The target was a bacterial CoA-binding domain-containing protein.

Target sequence: MGIERYDQLVQEFLGKKRIAIWGMEDAKFDPGQFVAGKLRKQGIEVIAVNPRFSDDPTQRRASSLTKIEPPVEAVLVYVDRPQTMEAVDDCVAAKIPMVWLHDALSPGAAIPAAIDRLRSAGCTVIPGLCPMFYLRPVDPGHFCLKWILRLAGKEKRTRQITR

Starting minibinder sequence: DQERIFALLMLLMGRFGLYNPEDDVDDEQYDALLRRTRRRIRDRRFARRFDRRFRRFERRVGRRSAKYFLVLLNII

Here is the predicted structure of the unmutated complex.
């Protein structure tokens, strides 16, 4: 049942109106800003969270999920692996009901400790992969990459650990 | 394995000429993407080969598709 459950959670996440991306940066190219742009095109309000940001609701930026009013409906944790538990702790503190742990080509946030902590706090967890694989219209590059990851077994493993 | 995934994606993008204008980036962003991609290569042997392989790929498919390749690698 994890296979169908994963797809249900993805569609639930993408149906949210107001989310945060935890781990956005001020780099010249920031992958989080790129993903935020795609989500915004789908009509989703996206708030950028990074502990180094000053809080600025007019710029849709915050230093913590706990500072966002009204609270976001879900969070994409989009960090390198070492920052994972900091992001997860912020999600728990803000009582976020749904968290997508990004983890696709490079090692990301979908580690057992993160999944367990979020689930123990009552949070619904999407334990890997990337929103770009599921946004429409289908991007040919991401379609190909989704198939590559499927052949490598990552998609199956992610679906199997989804509750 | 990173090297096999990069090679397969390069092959498919070269074979089918994949490009998405909505994902186009400027030259400064392209340089940042390339630097970020290099930092994320864990295998030292692949890291040494990557610049040469990427430059060959870029010449073959054009700069536009090479930028798109880097965008795809960096958002996943």

All structures and binding effects described here, however plausible, were computed rather than measured.

## Variant 1: L72V and I76A

Both changes shortened side chains near the binder's C-terminus. L72, in helix 4, had rested on target G141 and H142, while the terminal I76 had touched target L105, C130, F133 and L145. Predicted binding was greatly improved, and this became the baseline.

V72 kept the same partners, whereas A76 retained only a backbone hydrogen bond to target L105. Binder L9 and M13 gained contacts with target L145 and G141, although salt bridges to target K38 disappeared. Less bulk may have let helix 1 settle closer, but neither change could be credited alone.

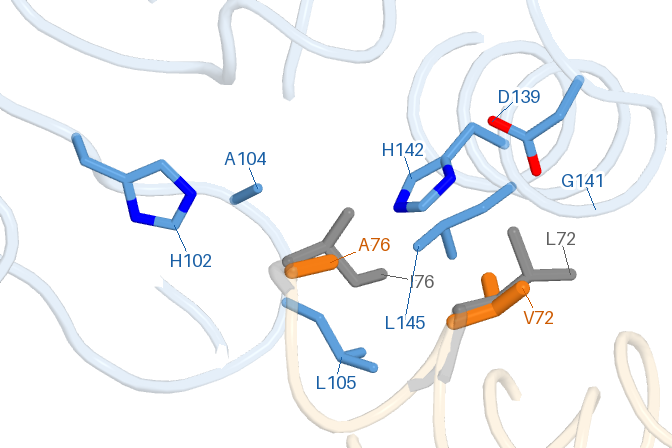
L72V and I76A near target L105, G141 and H142, with old side chains gray, new ones orange and target residues blue. Dashes in these pictures mark polar contacts in a single prediction; a bond that most other predictions lack is treated as absent in the text.

## Variant 2: F6M and A76L

Binder F6, in helix 1, had leaned on target L105, whose backbone also bonded to binder A76. The pair was computed to be strongly unfavorable. M6 made no lasting contact, while L76 reached target A104, C130, F133, H142 and L145, and its backbone bond moved to target S106. Losing the aromatic contact, displacing the terminus, or both may have outweighed the added packing.

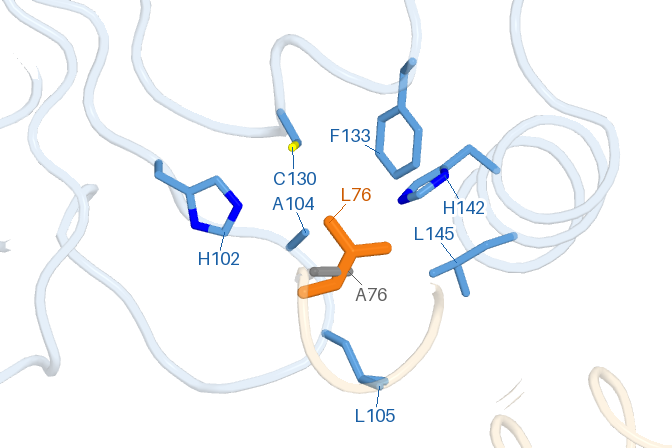
A76L among target A104, L105, C130 and F133.

## Variant 3: A76R

The terminal alanine, held only by its backbone bond to target L105, became arginine. This was predicted to impair binding severely. R76 kept that bond, contacted target Y78 and formed a salt bridge with target D80, but binder E22 and D23 lost target K41 and F34. Accommodating the long side chain probably shifted the binder at the expense of that loop.

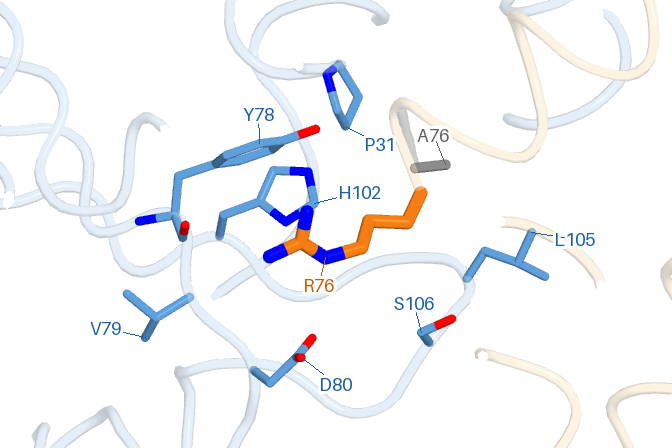
A76R beside target Y78, D80 and L105.

## Variant 4: L18D and I75T

Binder L18, in the loop after helix 1, had touched target P140. In helix 4, I75 had lain against target P31, F34 and H142, with its backbone bonded to target Y78. Predicted binding was essentially unchanged, and the baseline stood.

D18 let go of the target. T75 sat against target P31, F34 and V35 and hydrogen-bonded to H142 beside them. Threonine is branched like isoleucine, and its hydroxyl plausibly suited the histidine bordering this nonpolar site.

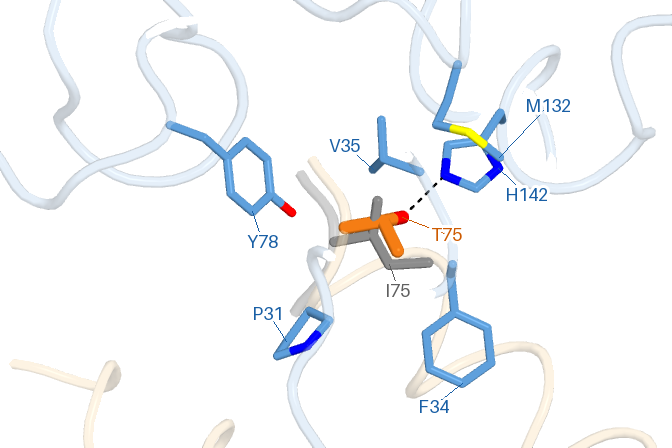
I75T among target P31, F34, V35 and H142.

## Variant 5: L9Y and Y68L

Binder L9 had nestled against target C144, L145 and I148, while Y68, in helix 4, had hydrogen-bonded to target D139 and the G141 backbone. Together the changes sharply reduced predicted binding. Y9 kept the leucine's partners and bonded to the backbone of target G141, which L68 now merely touched. Losing the Y68 hydroxyl was a likely cost, though crowding at position 9 could also have contributed.

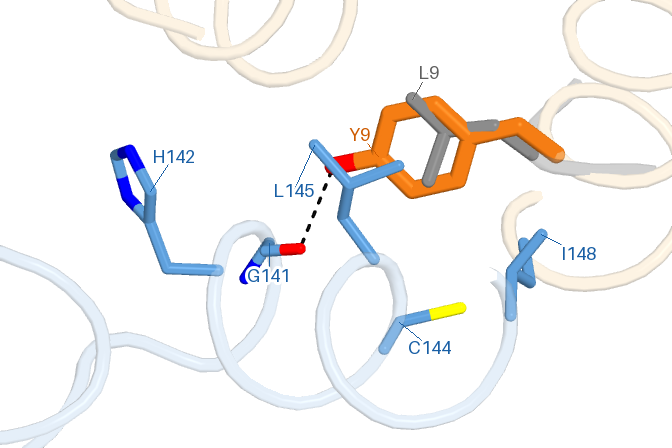
L9Y against target G141, C144, L145 and I148.

## Variant 6: L73I

Binder L73, in helix 4, had contacted target L105. Its replacement by isoleucine was predicted to improve binding and was carried into the baseline. I73 touched the same residue, and neighboring V72 gained a backbone hydrogen bond to target H142. Branching closer to the main chain may have adjusted how the helix sat.

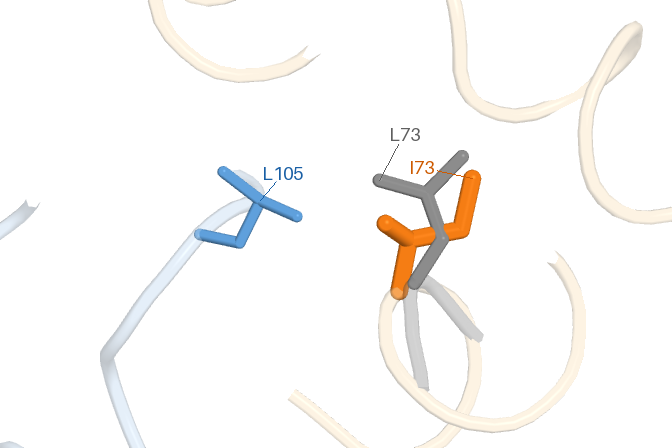
L73I next to target L105.

## Variant 7: I5W and E28M

In helix 1, binder I5 had spanned target L105 and I148; E28, in helix 2, had no persistent partner in this baseline. The combination was computed to be unfavorable. W5 kept target I148 but traded L105 for A152, and M28 met target K28. The indole may have fitted this aliphatic patch less well than isoleucine, although its effect was not isolated.

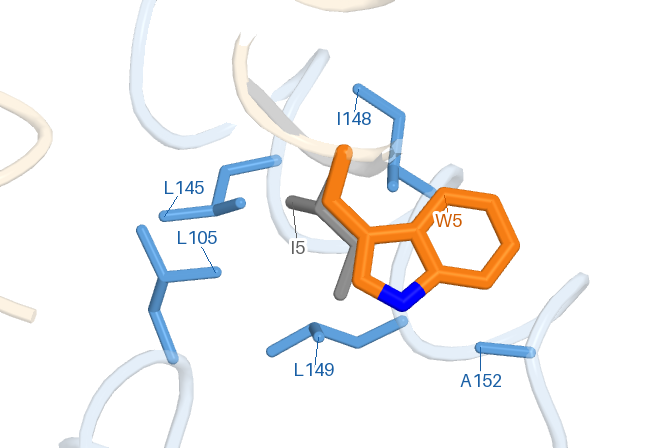
I5W near target L105, I148 and A152.

## Variant 8: I5W and N74W

Tryptophan again replaced binder I5 between target L105 and I148. Another replaced N74 in helix 4, which had only grazed target P31 and Y78. Predicted binding was greatly reduced.

W5 kept both partners this time and added target A152, while W74 lay on target F29 and P31. Binder R36 lost target P31, and binder V72 lost its backbone bond to target H142. The large rings seemed to make their contacts by disturbing existing ones.

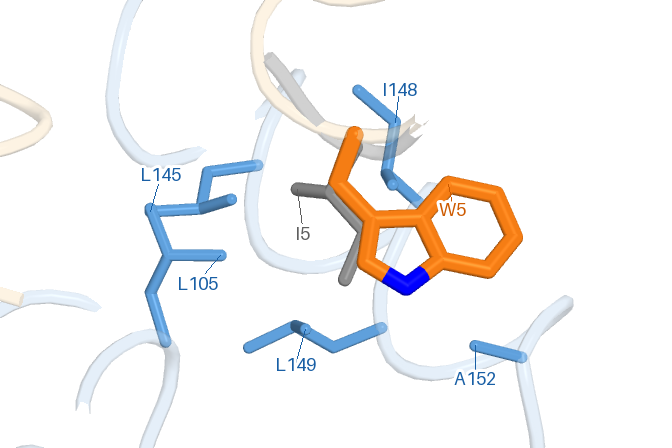
I5W with target L105, L145, I148 and A152.

## Variant 9: F6V and L9M

On helix 1, binder F6 had covered target L105, and binder L9 had met target C144, L145 and I148. These changes were predicted to impair binding. Both new residues kept those partners, but binder L12 lost target C144, and binder V72 lost target L145 and the bond to H142. Side-chain shape apparently mattered here as well as hydrophobicity.

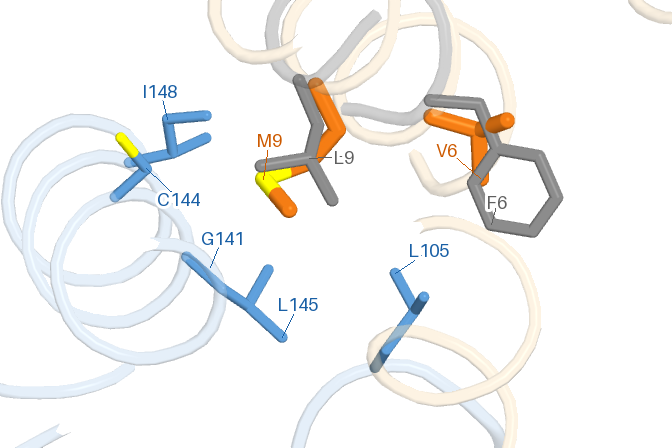
F6V and L9M facing target L105, C144, L145 and I148.

## Variant 10: I75V

Binder I75 had occupied the site formed by target P31, F34, M132 and H142. Trimming it to valine left predicted binding about the same, and the change was not kept. V75 preserved those contacts and the backbone bond to target Y78, suggesting that the extra carbon was dispensable.

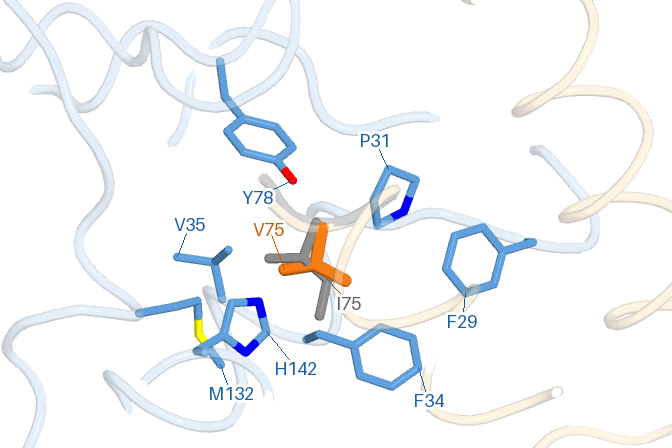
I75V among target P31, F34, M132 and H142.

## Variant 11: I5M

Methionine replaced binder I5, which had bridged target L105 and I148. Predicted binding was reduced. M5 held both and extended to target L149, yet binder V72 lost target L145. As with tryptophan, longer reach brought no benefit, perhaps because a compact, branched residue seated the helix better.

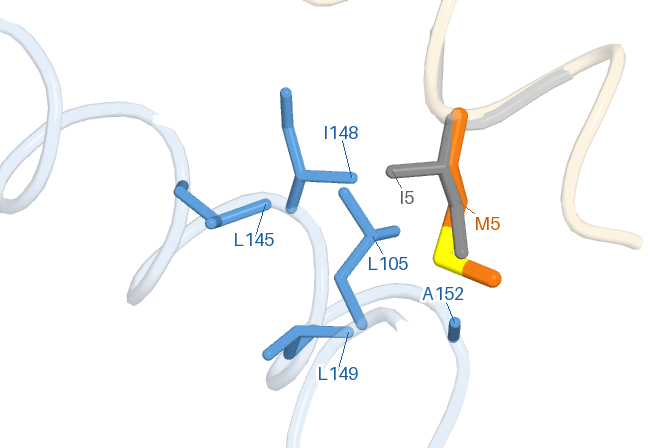
I5M beside target L105, I148 and L149.

## Variant 12: E28F and V72Y

Binder E28 had lacked a stable contact, whereas V72 had fitted against target G141, H142 and L145. The double change was computed to be highly unfavorable. F28 found target K28, F29 and F34. Y72 reached target D139 but gave up L145, and binder Y68 lost its hydrogen bond to that aspartate. Tyrosine was probably too large at position 72, though F28 may have shared the blame.

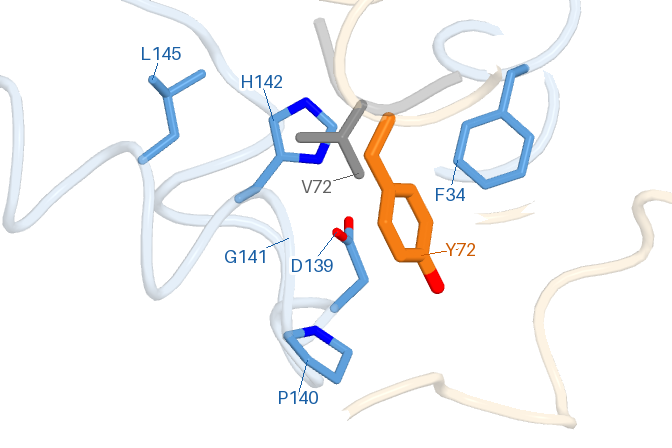
V72Y near target D139, G141, H142 and L145.

## Variant 13: D23Y and R36M

Binder D23, in the loop before helix 2, had no consistent partner in this baseline, and R36, within that helix, had touched target P31. Predicted binding was improved, and both changes entered the baseline.

Y23 lay against target F34, M132 and D139 and hydrogen-bonded to the aspartate. M36 covered target F29 as well as P31. Tyrosine plausibly suited this mixed surface by offering a ring to the nonpolar residues and a donor to the carboxylate, but either change could have contributed.

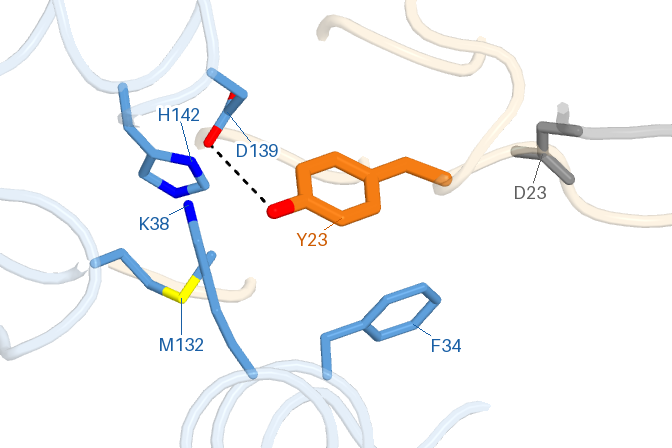
D23Y near target F34, M132 and D139, with the old binder superimposed on the new pose.

## Variant 14: N20K

Binder loop residue N20 had only brushed target D139 and P140. Lysine was computed to be roughly neutral and was not retained. K20 touched target D139 without forming a salt bridge, while binder E22 lost its bridge to target K41. The gain and loss may have canceled.

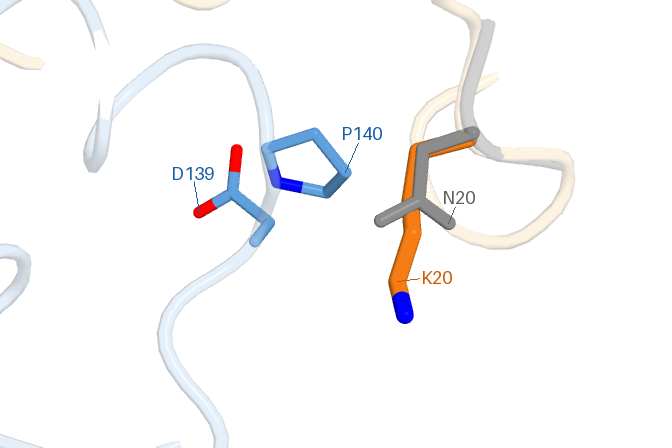
N20K beside target D139 and P140.

## Variant 15: E22T and I75K

Binder E22 had paired with target K41, and binder I75 had sat among target P31, F34, M132 and H142. The changes were predicted to impair binding markedly. T22 scarcely reached target F34 and could not form the salt bridge. K75 left the nonpolar site, contacting target Y78 and H102. Its charge was probably too costly to bury, although the lost bridge may also have mattered.

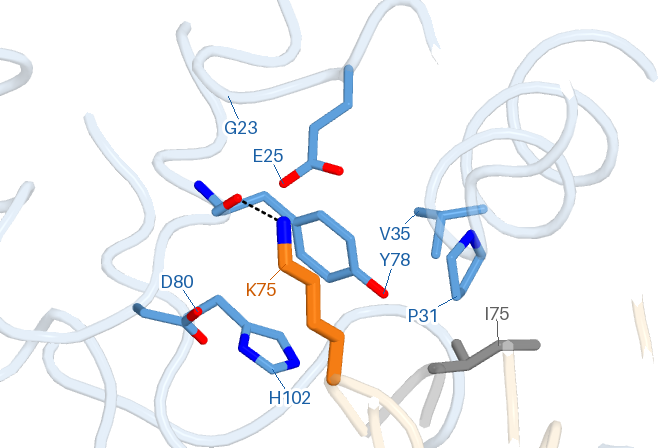
I75K near target P31, Y78 and H102.

## Variant 16: L18Y

Tyrosine replaced binder L18, the loop residue resting on target P140. This was computed to be unfavorable. Y18 still touched the proline, but binder Y23 lost target M132, and binder R40 lost a salt bridge to target D80. Since aspartate had been tolerated here alongside I75T, excess bulk seemed a likelier cause than polarity.

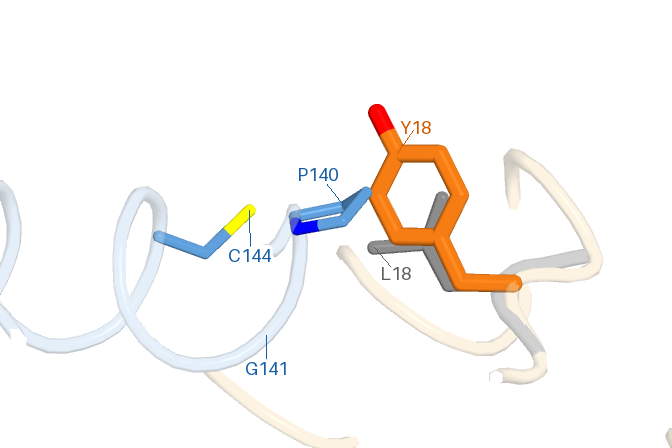
L18Y beside target P140, G141 and C144.

## Variant 17: Y30F and M36R

In helix 2, binder Y30 had made no sustained target contact, while M36 had covered target F29 and P31. Predicted binding was essentially unchanged, so the baseline stayed. F30 likewise found no partner, and R36 kept only target P31. That arginine could return so cheaply suggested that Y23 supplied most of the gain in variant 13, provided Y30F hid no effect.

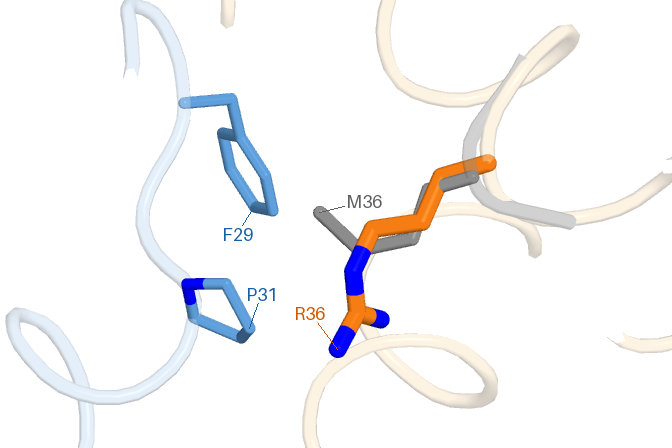
M36R against target F29 and P31.

## The best design and what the target favors

Variant 13 ranked best overall, carrying D23Y, R36M, L72V, L73I and I76A. Its predicted binding was greatly improved over the start, and its interface was modelled with confidence.

Final sequence: DQERIFALLMLLMGRFGLYNPEYDVDDEQYDALLRMTRRRIRDRRFARRFDRRFRRFERRVGRRSAKYFLVVINIA

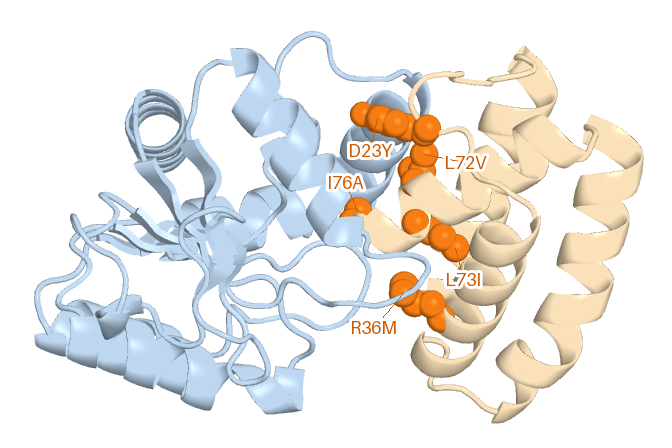
The final complex, with the target pale blue, the binder pale orange and side chains that differ from the start as orange spheres.

The predictions favored a closely fitted nonpolar face on helix 1, with binder I5, F6, L8, L9 and L12 covering target L105, C144, L145 and I148. At the binder's C-terminal end they favored compact residues: valine at 72 against target G141 and H142, isoleucine at 73 against target L105, and alanine at 76, bonding through its backbone. Position 75 suited a branched, uncharged side chain facing target P31 and F34.

Tyrosines at binder positions 23 and 68 combined packing with hydrogen bonds to target D139, while positions 20, 30 and 36 appeared more forgiving. The predictions argued against longer or bulkier residues at 5, 18 and 76. Less directly, from paired changes, they also disfavored reshaping 6 and 9, large rings at 72 or 74, lysine at 75, and losing the hydroxyl at 68. New contacts seldom helped predicted binding when they unseated the ones already in place.